Mutations in a minibinder designed against DarP

The starting design is a 67-residue, three-helix minibinder directed at the dual-action ribosomal maturation protein DarP from Oceanospirillaceae. Every binding effect described here, like every structure, is predicted by computation rather than measured.

Target sequence: MTDQIQEDYEEFEEGPSKSQIKREMKALQEMGAKLLTLNADQVKQLPLSDEMLAAIDESRRIRSHEAQRRHLQYIGKVMRREDTEAIAERIALFDTTSEAYNRQFHMLEHWRDRLIAEGDDVLNALVEEKPETDRQMMRQLIRTAQKELKNEKPPAAARKIFRSLREIFGL

Starting binder sequence: MATRADYERAEGVLSYLREQLKKGADPETLYAILDEAKAAVPQEVRDFYTPEFLEVDDLIEALEEAQ

The predicted pose of the binder on its target:
């Protein structure tokens, strides 16, 4: 419980110190950097100005590390004019949703890989968890995917297994 | 360990695939390009572009079914 009471009296009549300004600018830069980690669907849901949207889009085309560093500083400046509180609230929700979203698809990839590697034992586990699974169709896809893998053919059946898993899990 | 080049590669391949879809290119060729692109980039980049990769995969399927 530091600082809530600590400097209340000492800071009332003073403007922000150089250290405070530096920390605030760094925080804006860090928030800007966070925006660059969001995918297109997430960015569309944020209350961002057109200038910020253009800056994010431009960052994807910057090739040099030096130019990227300067561009991040620019994004930090643009962030000063944004509704940073609203953005931060939405990022917190999206960050959790983004992790959950990708975790769900990683789970499906794991199911697909296990089905192909281990066959019937994993299929039985899938049907037990998701009784709506078309066991006969899935078994045929698995055998085809194993054959494609063995013969180094394009993984058409593996792609179909993944699509079936998406339907089964509602993704 | 994802690099700017990895993101640029993914963006370029997605743009290329969308162009080829408009032209009605061969679906098996498009799937091969998509699969190679996904395999060539770190997981961080794959996760970043998951919505776009899924959309393109669905569009290729639709093109294939239209043939």
């Amino acid at each position: 419980m530091t600082d809530q009471i600590q400097e209340d009296y000492e800071e009332f009549e003073e403007g922000p110190s150089k250290s405070q300004i530096k920390r605030e600018m760094k925080a804006l830069q860090e928030m800007g950097a966070k925006l660059l980690t969001l995918n297109a669907d997430q960015v569309k849901q944020l209350p961002l100005s057109d200038e910020m949207l253009a800056a994010i889009d431009e960052s994807r085309r910057i090739r040099s590390h030096e130019a990227q560093r300067r561009h991040l500083q620019y994004i930090g400046k643009v962030m000063r004019r944004e509704d940073t509180e609203a953005i931060a609230e939405r990022i917190a929700l999206f960050d959790t949703t983004s992790e959950a979203y990708n975790r769900q698809f990683h789970m499906l990839e794991h199911w697909r890989d296990r089905l192909i590697a281990e066959g019937d034992d994993v299929l039985n586990a899938l049907v037990e968890e998701k009784p709506e699974t078309d066991r006969q169709m899935m078994r045929q896809l698995i055998r085809t995917a194993q054959k494609e893998l063995k013969n180094e053919k394009p993984p058409a059946a593996a792609r179909k297994i993944f699509r079936s898993l998406r339907e089964i899990f509602g993704l | 360990m994802a690099t700017r080049a990895d993101y640029e590669r993914a963006e370029g391949v997605l743009s290329y695939l969308r162009e080829q879809l408009k032209k009605g290119a061969d679906p098996e060729t498009l799937y091969a390009i998509l699969d190679e692109a996904k395999a060539a980039v770190p997981q961080e980049v794959r996760d970043f572009y998951t919505p776009e990769f899924l959309e393109v995969d669905d569009l290729i399927e639709a093109l294939e079914e239209a043939q």

Helix 3 of the binder supplies most contacts. Its Q43, D47, T50 and L54 lie along a helical stretch of the target bearing Y101, N102, F105 and H106, while its D57, D58 and E61 form salt bridges with target R163 and R166. Binder R46 pairs with target E109, and binder F48 and P51 rest near target N39. From helix 2, Y31 and D35 engage target R159, and from helix 1, R4 and E8 touch target R63. All mutations below are in the binder.

Round 1. E8R ranks better than the starting design. In helix 1, E8 lies against target R63, whereas the arginine has no lasting partner. Elsewhere, binder D57 gains a salt bridge to target R159, which may account for the improvement, although its link to the mutation is unclear. E8R is carried forward into the running best.

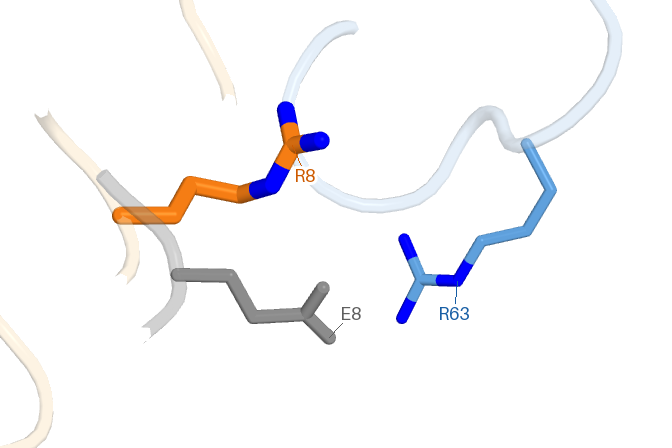
E8R beside target R63, with the old side chain gray, the new one orange and target residues blue. In every panel, a dashed line is a polar contact in that particular model; the text goes by what most predictions agree on, which may be fewer bonds.

Round 2. Y31E/T50N ranks far worse than the running best, and the model cannot place the binder with confidence. The mutations remove a tyrosine that lies against target R159 and hydrogen-bonds to R163, along with a threonine that touches target Y101 and hydrogen-bonds to N102. Glutamate complements arginine in charge but offers no broad ring to lean on. This round cannot apportion the loss between the two.

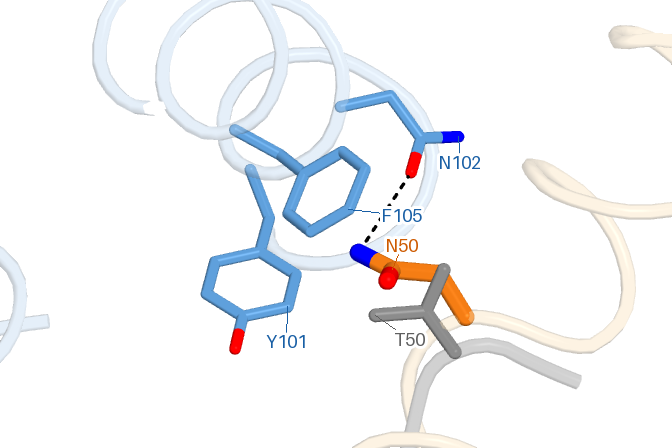
T50N with target Y101, N102 and F105.

Round 3. For D57P/D58P, the predicted effect is strongly negative, and no reliable pose emerges. The two aspartates supply salt bridges to target R159, R163 and R166. Prolines carry no charge and cannot donate backbone hydrogen bonds, so the pair probably distorts helix 3 as well as removing those bridges.

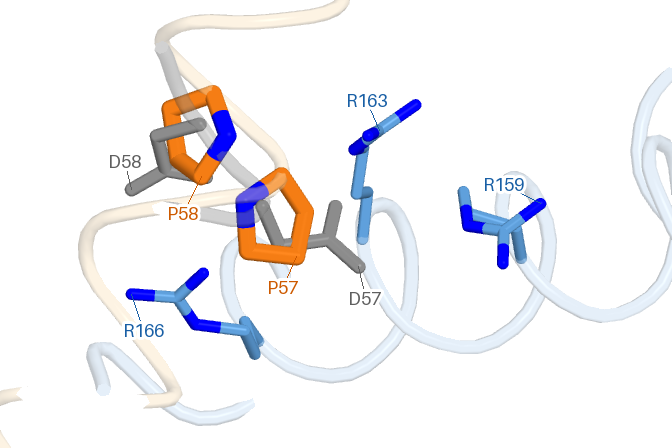
D57P/D58P laid onto the earlier design's pose, with target R159, R163 and R166.

Round 4. F48E/D57E is far inferior by the score, again without a trustworthy pose. F48E puts a charge where an aromatic ring rests on target T37 and L38. D57E keeps its charge but adds a methylene, which could misalign the bridges to target R159 and R163. Either change might be responsible.

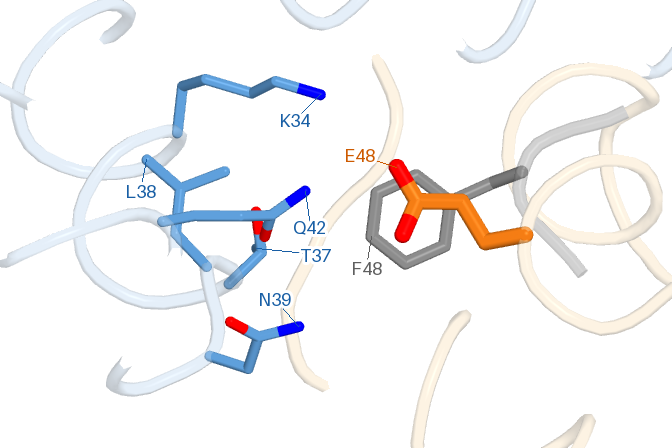
F48E with target K34, T37, L38, N39 and Q42.

Round 5. V13A/T50N ranks far better. Position 13, in helix 1, has no persistent target contact as either valine or alanine. At position 50, asparagine settles against target F105 in place of threonine's contacts with Y101 and N102, and binder L54 gains contact with target R166. A better seating of helix 3 is plausible, but an indirect contribution from V13A cannot be excluded. The result also suggests that Y31E was the liability in round 2. Both mutations join the running best.

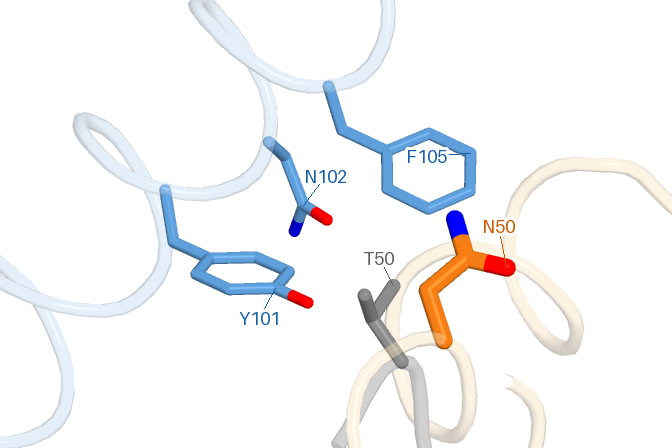
T50N alongside target Y101, N102 and F105.

Round 6. The predicted effect of D57S/E61D is strongly negative. D61 preserves the salt bridge to target R163, but the neutral S57 only grazes R159, where aspartate bridges both arginines. Hydrogen bonds from binder Y31 to target R163 and from binder Q43 to target H106 also disappear, despite a new one from binder E52 to target N39. The missing charge at 57 seems the likelier cause, though it is not tested alone here.

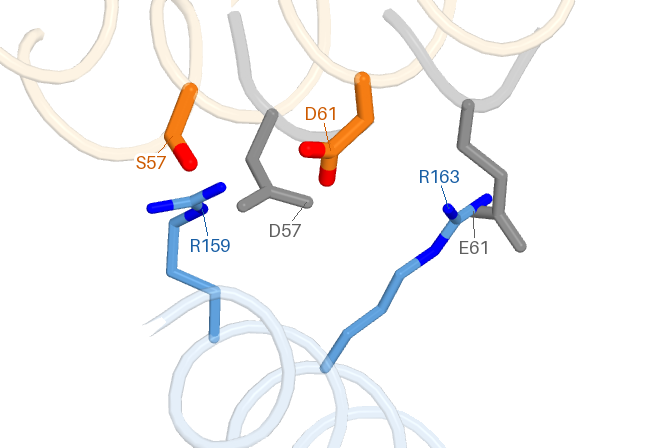
D57S/E61D with target R159 and R163.

Round 7. Y31W/P51K ranks far worse. Tryptophan still lies against target R159 but lacks the tyrosine hydroxyl, and the hydrogen bond to R163 is gone. K51 forms a salt bridge with target D41, replacing proline's contact with Y101. The binder moves, separating its N50 from target F105 and breaking the bridge from its D57 to target R159. The new ion pair appears to be poor compensation.

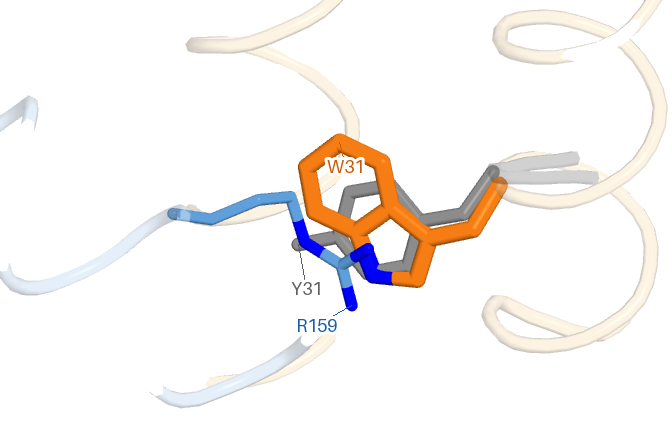
Y31W with target R159, the old binder laid onto the new pose.

Round 8. D47M alone is far inferior by the score. D47, in helix 3, touches target N102, hydrogen-bonds to it through the backbone, and accepts a hydrogen bond from H106. Methionine spreads across target Y101, N102 and F105 but makes neither bond. In the altered pose, binder R46 pairs with target E109, while binder P51 leaves Y101. This site seems to value a short polar side chain above extra hydrophobic contact.

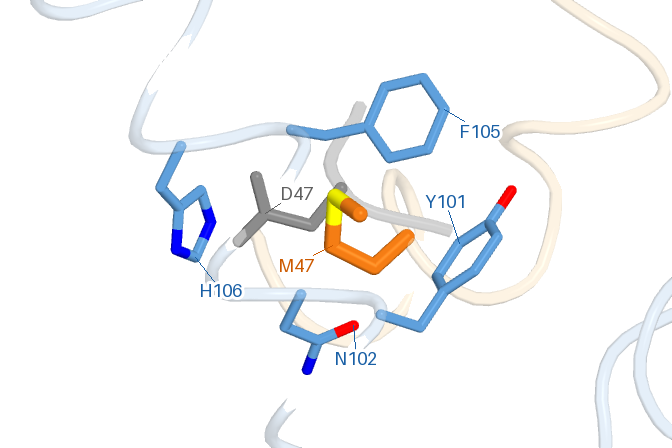
D47M with target Y101, N102, F105 and H106.

Round 9. With D57Q, the predicted effect is strongly negative and the binder's placement becomes uncertain. Glutamine can hydrogen-bond, but it is neutral and longer than aspartate, so it cannot reproduce the salt bridges to target R159 and R163. This single mutation shows that a change at 57 is enough for a large drop, consistent with rounds 3, 4 and 6.

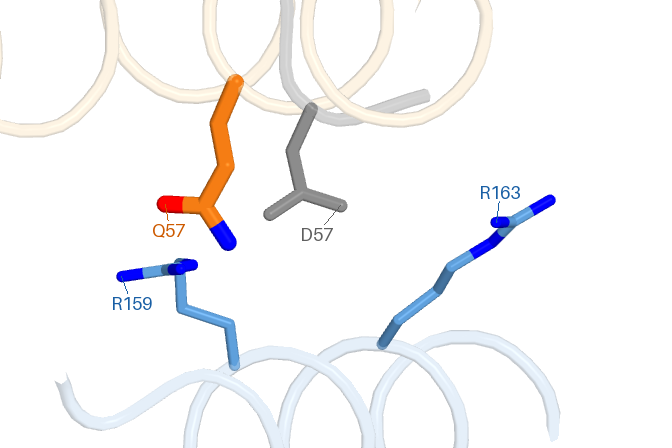
D57Q with target R159 and R163.

Round 10. E52K/L54V is superior by the score. E52 sits close to target D41, a pairing of like charges, whereas lysine has no steady partner, so any benefit probably comes from relieved repulsion. The smaller V54 keeps leucine's contact with target F105 but gives up F162 and R166. As the pose adjusts, binder D57 gains a backbone hydrogen bond with target R163, and binder Q43 loses its bond to target H106. The two contributions cannot be separated, and both mutations enter the running best.

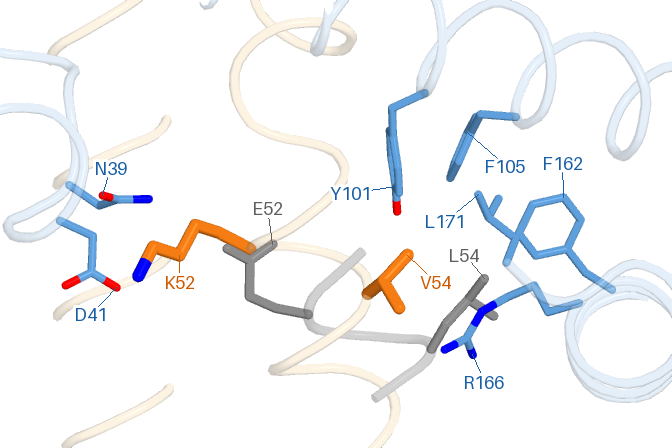
E52K/L54V with target N39, D41, Y101, F105, F162, R166 and L171.

Round 11. R8I/N50S ranks far worse. Neither arginine nor isoleucine at position 8 holds a target contact. N50, which by now hydrogen-bonds to target N102 as well as touching F105, gives way to a serine that only brushes Y101, N102 and F105, and the binder shifts. Serine may be too short for this site, although R8I could also contribute.

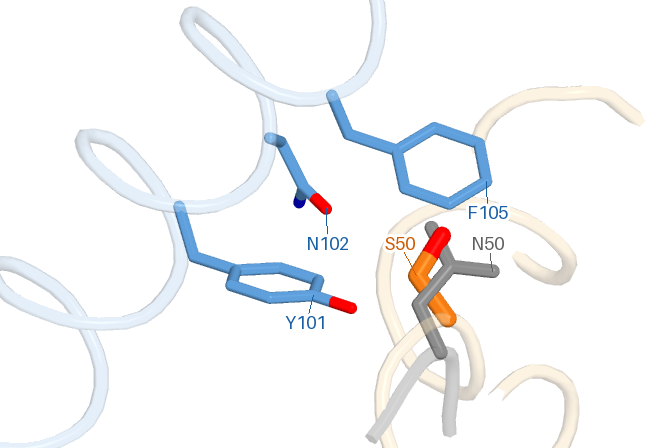
N50S with target Y101, N102 and F105.

Round 12. Y49A ranks worse. Y49, in helix 3, has no sustained target contact, yet its removal changes the pose. A49 touches target T37, and binder R4 and Y7 reach target Q29, E30 and A33. Meanwhile, binder D47, P51 and D57 lose their packing against target N102, Y101 and R159, respectively. The tyrosine may support the interface indirectly by maintaining the binder's shape.

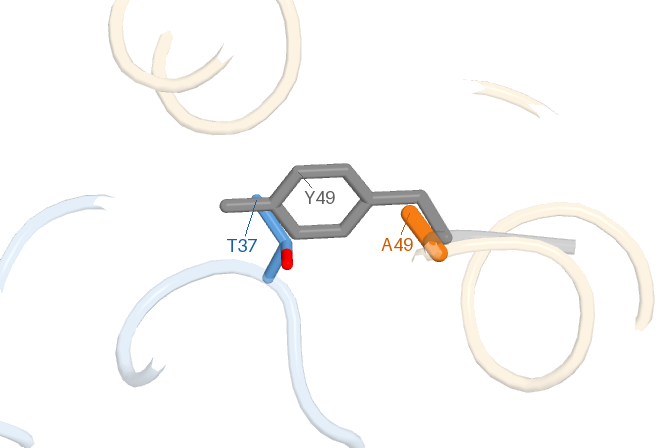
Y49A with target T37, the old binder laid onto the new pose.

Round 13. Y31R/P51Q is far inferior by the score and yields no dependable pose. Y31R puts a positive charge where the tyrosine meets target R159 and R163, inviting repulsion. P51Q replaces the compact ring resting on target Y101 with a flexible polar chain. These positions also change together in round 7, so their separate importance remains unresolved.

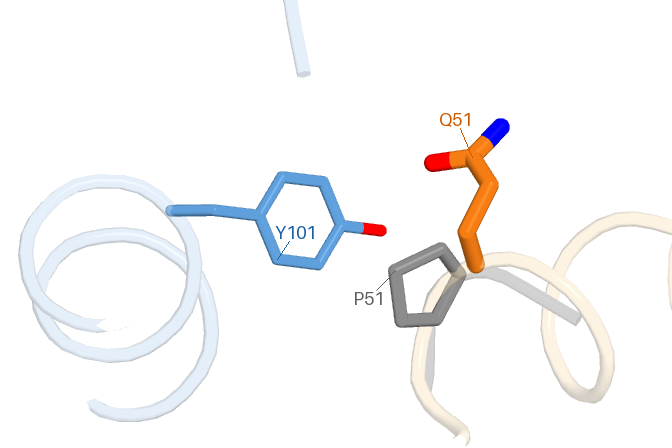
P51Q laid onto the earlier design's pose, with target Y101.

Round 14. For R8E, the predicted effect is roughly neutral. The pose moves, but neither side chain holds on to the target, and the original contact with target R63 does not return. The advantage seen in round 1 therefore seems to depend on the rest of the design. The running best keeps R8.

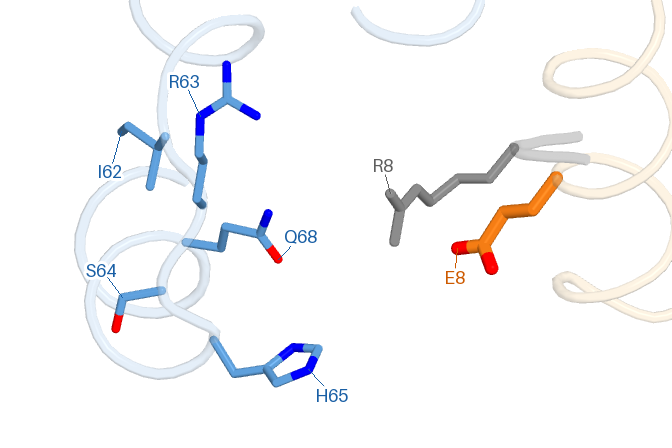
R8E with target I62, R63, S64, H65 and Q68.

Round 15. D47Y/P51F ranks far worse, with no convincing placement of the binder. Two bulky aromatics replace the aspartate bonded to target N102 and H106 and the proline against target Y101. Crowding is a possible cause, and losing the aspartate's hydrogen bonds would fit round 8.

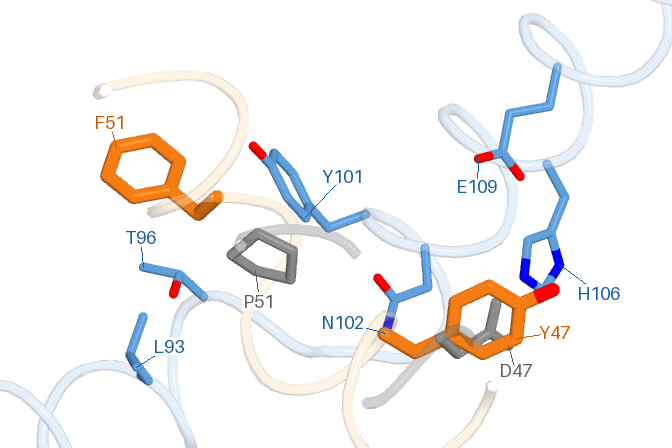
D47Y/P51F with target L93, T96, Y101, N102, H106 and E109.

Round 16. The predicted effect of Y49N/D57Y is strongly negative, and the model settles on no reliable pose. Y49N removes the ring that may support the binder's shape, while D57Y puts a large neutral side chain in place of the carboxylate between target R159 and R163. Both positions have been costly to change singly, so both may contribute.

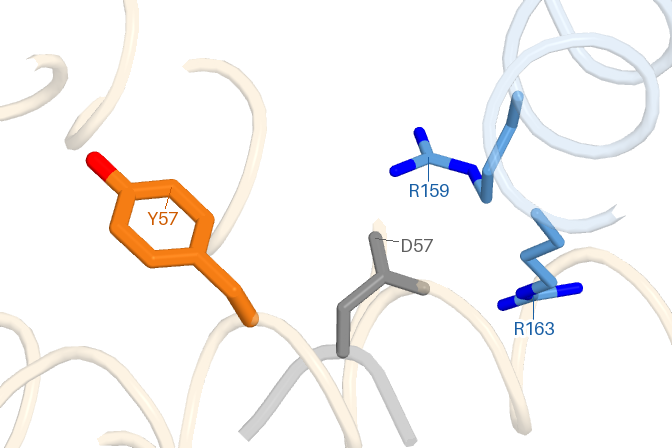
D57Y laid onto the earlier design's pose, with target R159 and R163.

The best design overall comes from round 10 and carries E8R/V13A/T50N/E52K/L54V. It ranks far better than the start, and its interface is predicted with confidence.

Final binder sequence: MATRADYRRAEGALSYLREQLKKGADPETLYAILDEAKAAVPQEVRDFYNPKFVEVDDLIEALEEAQ

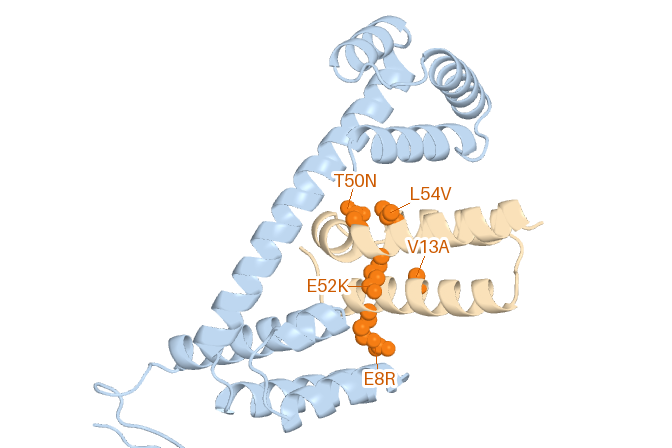
The whole final complex, with the target pale blue, the binder pale orange and side chains that differ from the start as orange spheres.

The predictions favor a binder that covers two patches of DarP. Target R159, R163 and R166 call for acidic partners, supplied by binder D35, D57, D58 and E61, with binder Y31 adding a ring and a hydrogen bond. Aspartate at 57 has the strongest support, since every variant replacing it ranks far worse. Target Y101, N102, F105 and H106 suit compact side chains: hydrogen-bonding D47 and N50, and nonpolar P51 and V54. The evidence for binder positions 31, 50, 51 and 54 comes only from paired mutations.

The predictions also favor keeping binder Y49 and, more tentatively, avoiding negative charge near target D41. They weigh against hydrophobic or bulky replacements at binder position 47, longer side chains at 51, prolines at 57 and 58, and loss of the short carboxylate at 57.